Scientist: The binder covers a surface made mostly of loops, with a helical stretch and some strand residues alongside, on a DUF2513 domain-containing protein from Mediterraneibacter.

The target sequence: MKLNLNCIRDILLTLSEKLIPDESGYIVPLSPSEFSESELSQYEKNEVMYWIRKLMDEGIIIKGKKYVDSPLPLIKDISMAGYQFIEATEKPSAWNTIKPKLSEIAISSVTTLINAVISLTVS

The starting minibinder, 66 residues long: NQQQQEEDDERDEETFNQLIHQNELDFMAWKSGKMSEADFKAAKARYEEKVAKQRAKRLAYLKAYQ

Predicted complex (target, then binder):
């Protein structure tokens, strides 16, 4: 699967809009299949599921309970690193400035991508 | 009682997990053609009602402890 920076950003941005805490700070988990197909329909569902899996494997998305009859664990939350990436990239003008700089970096994982973006915005 | 609070939180979390899981199963059944759109919309409405009820129940509990 080819690295898709826009898809990864849109996953995290859209998750942050859907994972809304209540008065107690509790966030109701999300269905990965419904989220992928309903909220990110501009991408192929299997591609969105692939990047969600990678983000979960690396701890950028906090995985919830895994049921044997579901393809992925429930989406429980976003990590602090994920929220820092979102803050750095949520404005289109900021994202358009960051993307060309990322093409100059050998990105081997979603963790490397997230950390590179965070580093570029604090320097 | 901190132990009781932790047990209540775990019960609430499991209840929400089960609701979300059932919604995912229903969504996948609909998209694969195993459930009609009308049946899925009815299931979705009932799911949303149950989630709202569980949120209200948890909030009422927390206010009673303030």
């Amino acid at each position: 699967m080819k690295l898709n920076l826009n898809c990864i950003r849109d996953i995290l941005l859209t998750l942050s809009e859907k994972l809304i805490p209540d008065e107690s700070g509790y966030i109701v988990p999300l269905s990965p299949s419904e989220f992928s197909e309903s909220e990110l329909s501009q991408y192929e569902k299997n591609e969105v599921m692939y990047w969600i899996r990678k983000l979960m494997d690396e701890g950028i998305i906090i995985k919830g309970k895994k049921y044997v009859d579901s393809p992925l664990p429930l989406i429980k939350d976003i990590s602090m690193a994920g929220y820092q990436f979102i803050e750095a990239t949520e404005k289109p003008s900021a994202w358009n400035t960051i993307k060309p700089k990322l093409s100059e970096i050998a990105i081997s994982s979603v963790t490397t991508l997230i950390n590179a973006v965070i580093s570029l915005t604090v320097s | 009682n901190q132990q009781q609070q932790e047990e209540d939180d775990e019960r609430d979390e499991e209840t929400f997990n089960q609701l979300i899981h059932q919604n995912e199963l229903d969504f996948m059944a609909w998209k694969s053609g195993k459930m009609s759109e009308a049946d899925f919309k009815a299931a979705k409405a009932r799911y949303e009602e149950k989630v709202a009820k569980q949120r209200a129940k948890r909030l009422a509990y927390l206010k009673a402890y303030q």

How do they meet?

Colleague: All structures and binding effects here come from computational prediction, not laboratory measurement. The binder's first helix lays F16 against target Y26 and V28, I20 against target V28 through S31 and L74, and E24 against target S31 and S33. Its second helix reaches the target's D22 to S24 loop. Each trial makes substitutions in the best binder so far, the parent sequence.

Scientist: What happens with D9->E and E24->D in the first helix?

Colleague: Predicted binding is about the same, so the parent sequence stays. Binder position 9 has no stable contact either way. The shorter D24 keeps the hydrogen bond to target S31 and trades S33 for S70. Binder R55 loses its salt bridge to target D22.

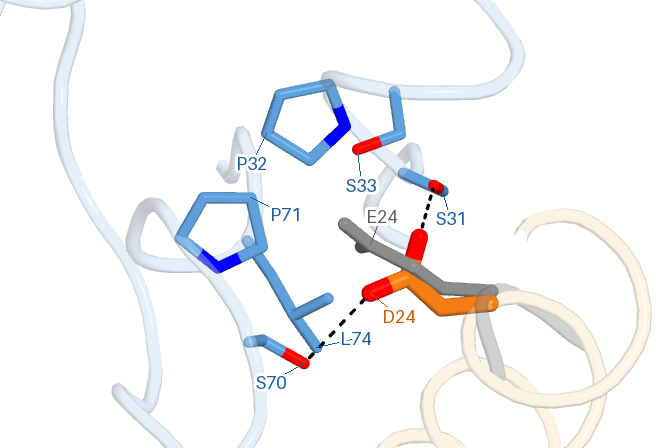
Binder E24->D, with the old side chain gray, the new one orange, and target residues including S31, S33 and S70 blue. Each close-up shows one of several predicted models, with close polar atoms joined by dashes; the text counts only contacts that most of the models share.

Scientist: And N17->Y, F27->W and M28->K, along the same helix?

Colleague: The modelled interaction gets much weaker. Binder Y17 adds contacts around target L74, and W27 keeps phenylalanine's partners. Binder K28, however, exchanges packing against target S33 and P71 for a hydrogen bond to the D69 backbone. Added bulk or lost methionine packing could be responsible.

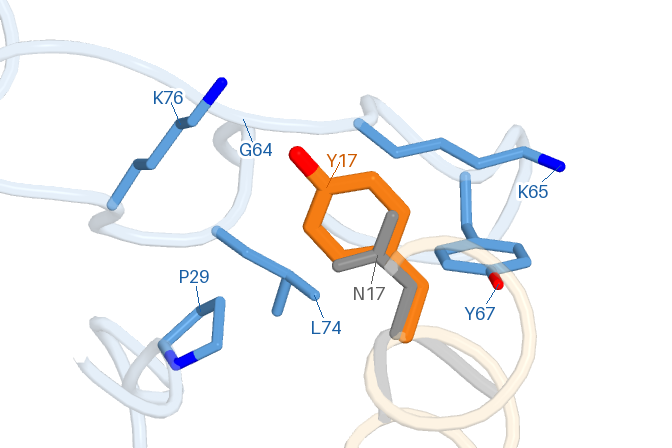
Binder N17->Y among target P29, K65, Y67 and L74.

Scientist: What about F16->T with R55->L in the second helix?

Colleague: A large predicted loss, with no reliable placement of the binder. Threonine lacks the ring that lies against target Y26 and V28, and leucine cannot form arginine's salt bridge to target D22. Their effects cannot be separated here.

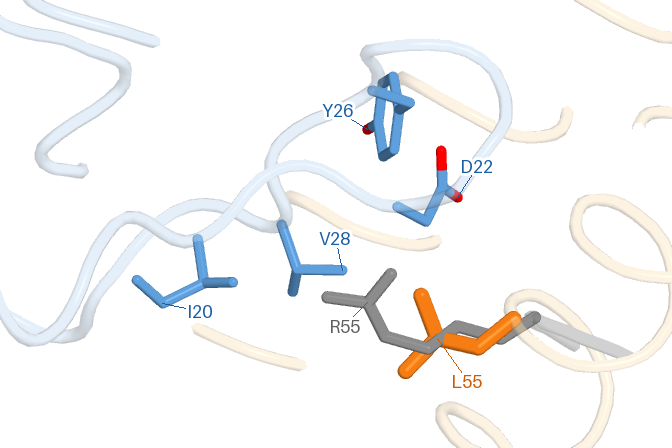
Binder R55->L, overlaid on the parent's pose, near target D22, Y26 and V28.

Scientist: How do H21->L and L25->R fare?

Colleague: They are predicted to impair binding. In the first helix, L21 still touches target Y67 but loses histidine's hydrogen bonds to D69 and S70. Binder R25 replaces packing against target D69 with a salt bridge, which apparently does not compensate. Binder M28 also leaves target S33 and P71.

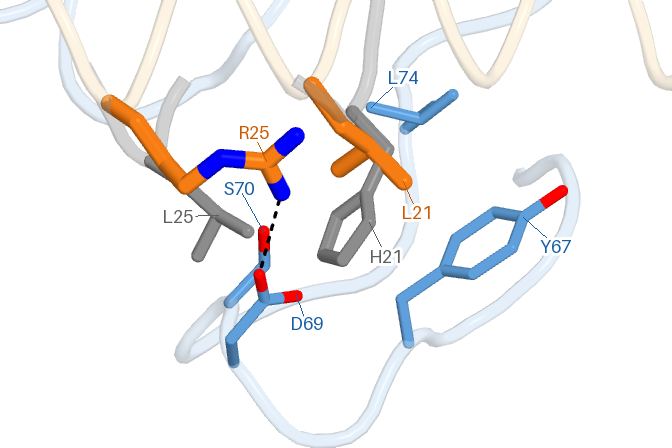
Binder H21->L and L25->R beside target Y67, D69 and S70.

Scientist: What do F27->M, R55->F and K63->I do?

Colleague: Predicted binding weakens sharply, and the binder's position becomes uncertain. In the parent sequence, F27 rests on the target helix at S33, E34 and E37, R55 pairs with target D22, and K63 only grazes target E23. Losing the ring may matter, as may removing positive charges near an acidic loop.

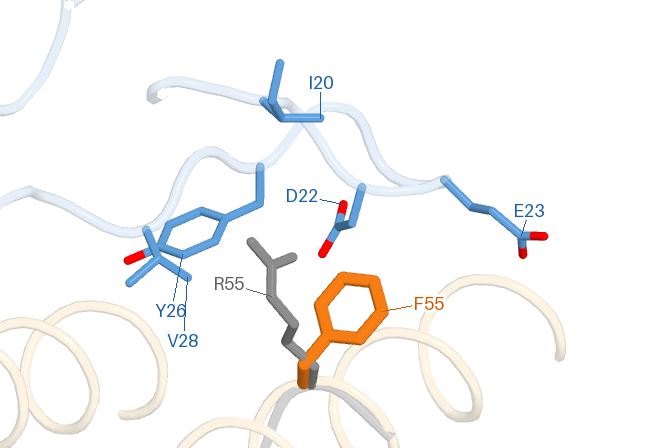
Binder R55->F, superimposed on the parent's pose, near target D22, E23 and Y26.

Scientist: And F40->L, R58->H and L59->M, all in the second helix?

Colleague: The predicted loss is large. Originally, binder F40 brushes target E34, R58 hydrogen bonds to target S24, and L59 leans on target E23. The variant has no trustworthy arrangement, so its contacts cannot identify a cause.

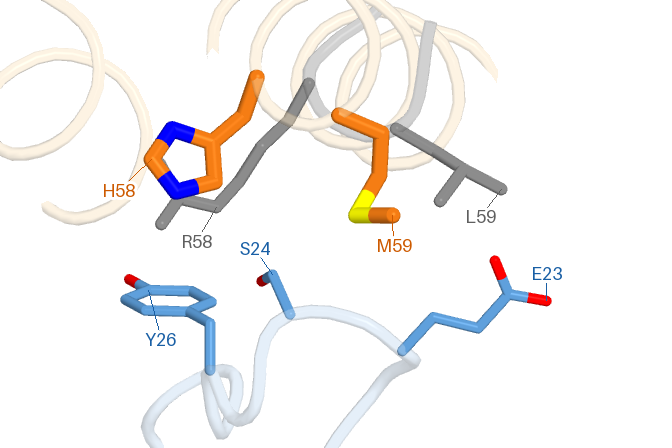
Binder R58->H and L59->M with target E23, S24 and Y26.

Scientist: What about N23->H with R58->H?

Colleague: This pair is predicted to improve binding, and both enter the parent sequence. In the first helix, H23 keeps asparagine's hydrogen bond to target E34 and adds packing against it. Binder H58 loses the hydrogen bond to target S24. Elsewhere, binder E24 gains contact with target P32, and binder V51 with target V28. The extra packing plausibly helps, though neither substitution is isolated.

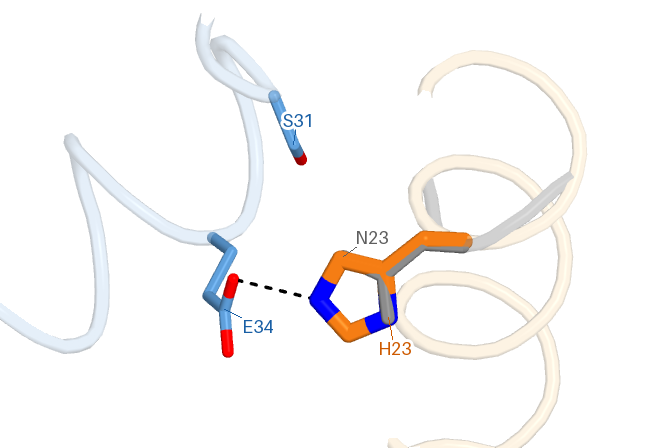
Binder N23->H beside target S31 and E34.

Scientist: What follows from F27->L and L62->F?

Colleague: The modelled interaction gets weaker. Binder L27 keeps target E34 but no longer reaches S33 or E37. Near the second helix's end, F62 settles against target E23 and S24, while binder I20 loses target V28 and L30. Leucine may cover the target helix less well than a broad ring.

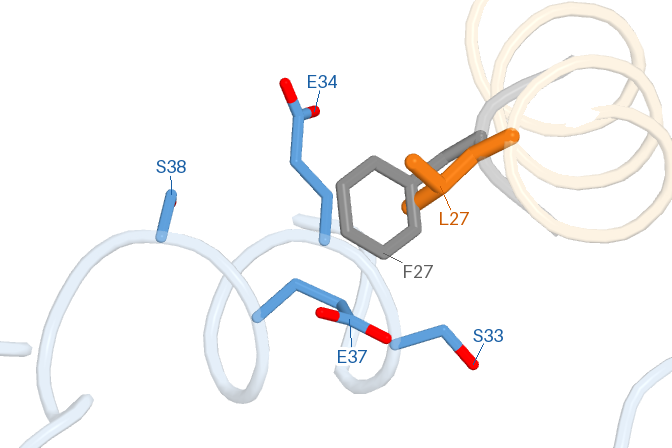
Binder F27->L facing target S33, E34 and E37.

Scientist: How about Q18->R and E24->D?

Colleague: Predicted binding is essentially unchanged, and neither is kept. Binder position 18 only skims target Y67 with either side chain. Binder D24 retains hydrogen bonds to target S31 and S33 and adds S70, suggesting that this serine cluster accepts a carboxylate at either length.

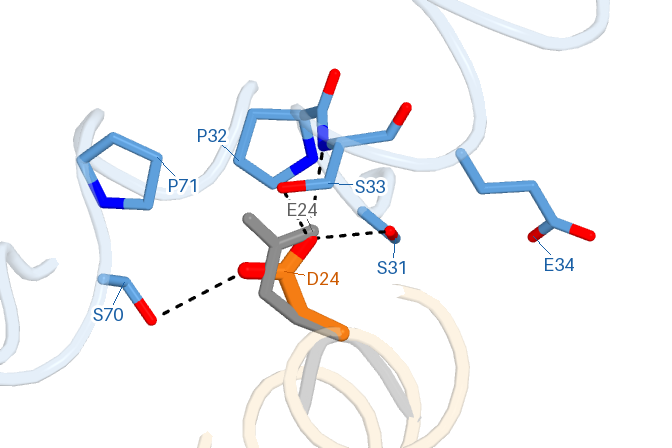
Binder E24->D among target S31, P32, S33 and S70.

Scientist: And E24->R with K63->R?

Colleague: These are predicted to impair binding severely, leaving no dependable docking. Binder K63 is peripheral, whereas E24 hydrogen bonds to target S31 and S33, including the S33 backbone. Arginine is a bulky donor replacing an acceptor, so position 24 is the likelier cause.

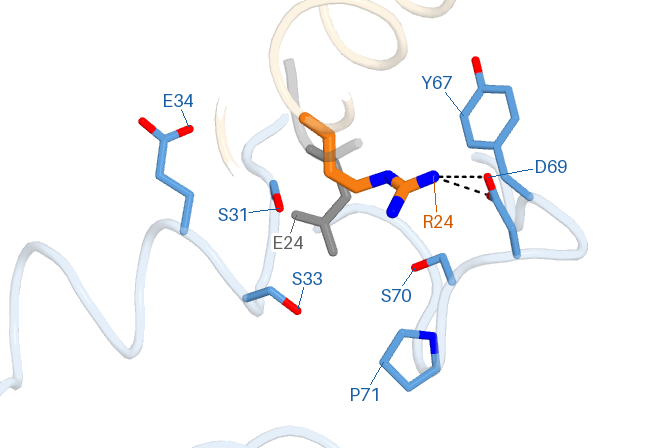
Binder E24->R with target S31, S33, D69 and S70.

Scientist: What about E14->Q and E24->I?

Colleague: The modelled interaction gets far weaker, and the complex is unresolved. The first substitution removes the charge pairing with target K65. The second offers the target serines a side chain that cannot hydrogen bond, probably a poor match.

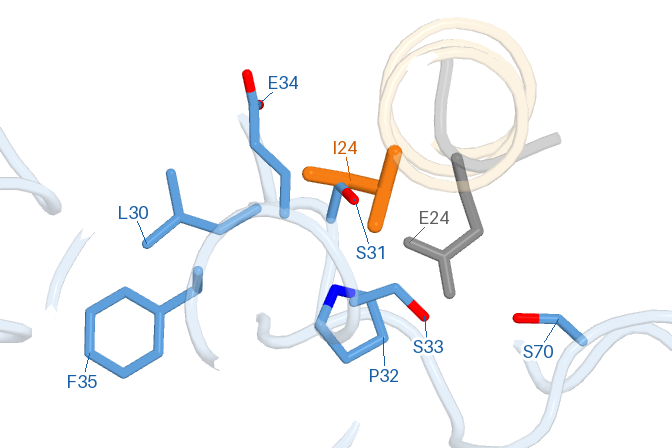
Binder E24->I, placed on the parent's pose, near target S31, S33 and S70.

Scientist: How does the trial with E14->R and L62->K turn out?

Colleague: It brings a predicted gain, and both substitutions carry forward. Binder K62 rests against target S24, which leucine only grazes, and H58 meets target Y26. Yet the salt bridges from binder positions 14 and 55 to target K65 and D22 disappear. Lysine may suit the acidic loop around target E23, but the contacts do not clearly explain the gain.

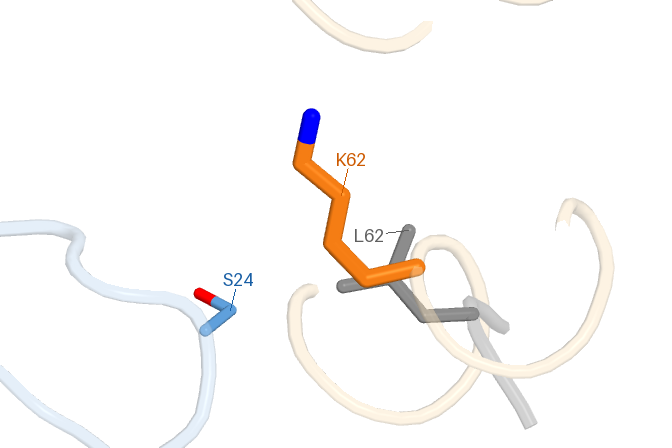
Binder L62->K next to target S24.

Scientist: What do I20->V and E24->N give?

Colleague: A large predicted loss, without a credible bound arrangement. Valine shortens the side chain lying against target V28 through S31 and L74, while asparagine removes the charge facing the target serines. Either change, or their combination, could be responsible.

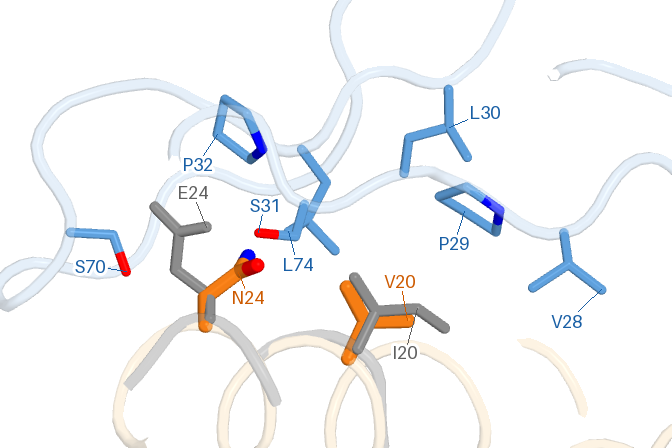
Binder E24->N and I20->V, overlaid on the parent's pose, with target V28, P29, S31 and L74.

Scientist: And Q18->E with E24->N?

Colleague: They are predicted to impair binding. Binder position 18 stays at the fringe of target Y67. Binder N24 hydrogen bonds to target S31, S33 and S70, much as aspartate does. That resemblance suggests the negative charge matters, perhaps because a carboxylate accepts hydrogen bonds more strongly than an amide.

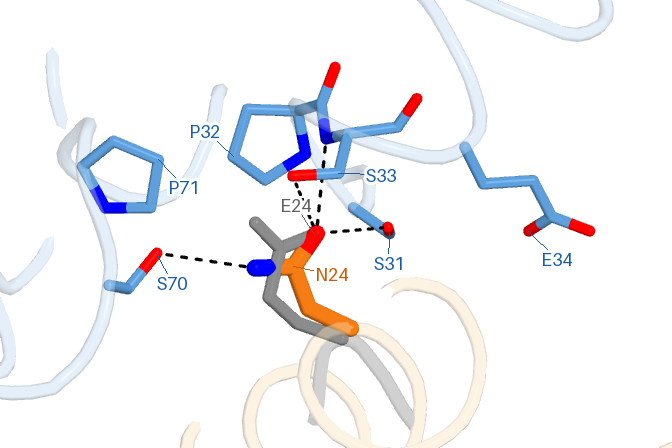
Binder E24->N beside target S31, S33 and S70.

Scientist: What if N17->D accompanies E24->N?

Colleague: The modelled interaction is weaker than the parent's. Binder D17 touches target L74 just as asparagine does, and N24 again bonds to the serines. The recurring loss points toward E24->N, although it never appears alone.

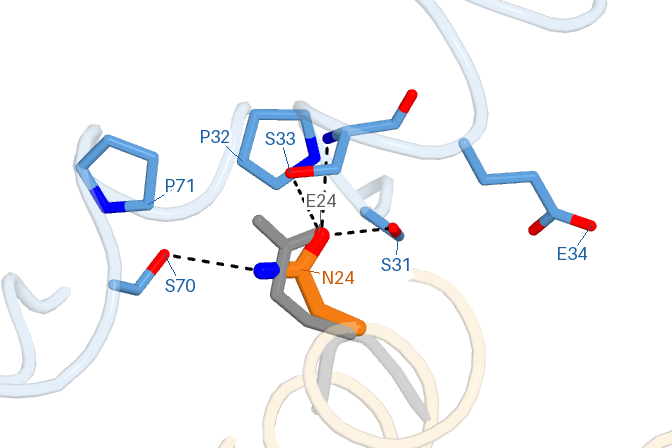
Binder E24->N with target S31, P32, S33 and S70.

Scientist: What about F16->H and L25->Q?

Colleague: Predicted binding falls steeply. Binder H16 keeps target Y26 but loses V28, and Q25 swaps packing against target D69 for a hydrogen bond to its backbone. Binder I20, E24 and H58 lose some packing too. One or both sites probably prefer a nonpolar side chain.

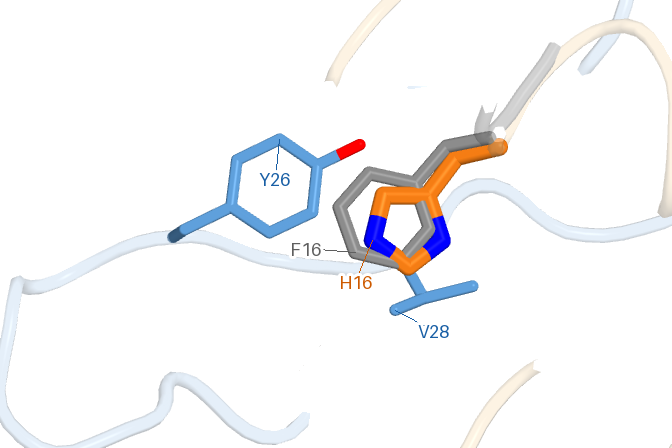
Binder F16->H against target Y26 and V28.

Scientist: And V51->I with K62->L, in the second helix?

Colleague: That is a predicted loss. Binder I51, though larger than valine, hardly reaches target V28. Binder L62 still contacts target S24, and R55 regains its salt bridge to target D22. A poorer fit at 51 or the missing charge at 62 could explain it.

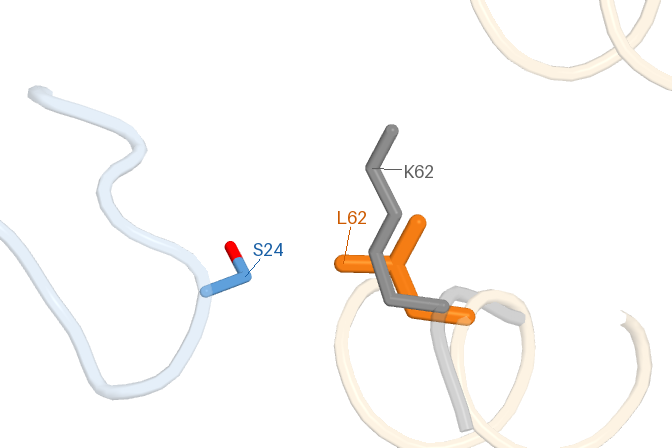
Binder K62->L beside target S24.

Scientist: How do Q18->E, I20->V and Y61->T fare?

Colleague: The modelled interaction gets stronger, and all three are kept. Binder V20 gives up target V28 but holds P29, L30, S31 and L74. Binder E18 only brushes target Y67, and position 61 has no lasting contact before or after. Binder R55 regains target D22, while K62 loses its packing against target S24. These contacts leave the gain unexplained, but valine is evidently tolerated here, with E24 present.

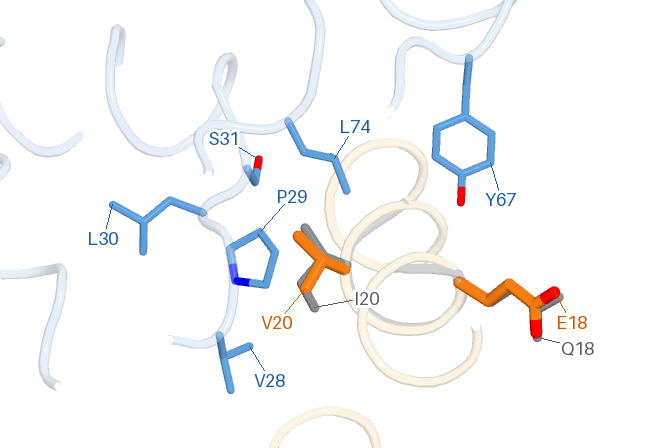
Binder I20->V and Q18->E with target P29, L30, Y67 and L74.

Scientist: Which design is best overall?

Colleague: The one carrying E14->R, Q18->E, I20->V, N23->H, R58->H, Y61->T and L62->K. It is predicted to bind far better than the start, with a confidently modelled interface.

Its sequence: NQQQQEEDDERDERTFNELVHQHELDFMAWKSGKMSEADFKAAKARYEEKVAKQRAKHLATKKAYQ

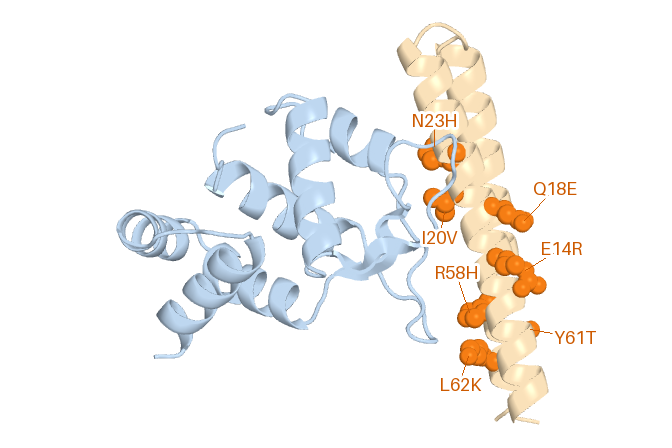
The whole final complex, with the target pale blue, the binder pale orange, and side chains that differ from the start as orange spheres.

Scientist: So what does this target want from a binder?

Colleague: The predictions favor a helix combining nonpolar packing with a carboxylate at binder position 24, glutamate or aspartate, facing target S31, S33 and S70. Around it they favor F16 against target Y26 and V28, isoleucine or valine at 20 against target P29 and L74, and F27 along the target helix. The best design also keeps H21 and L25 by target D69, M28 on target P71, and H23 on target E34. Its second helix sets V51 against target V28 and offers positive charge, with K44 pairing with target E34 and R55 with target D22.

The predictions disfavor neutral or positive residues at binder position 24, polar replacements at 16, 25 and 28, and replacing F27, though these are inferences from substitutions made in groups. The salt bridge to target K65 appears dispensable, and a new contact alone does not ensure a predicted gain.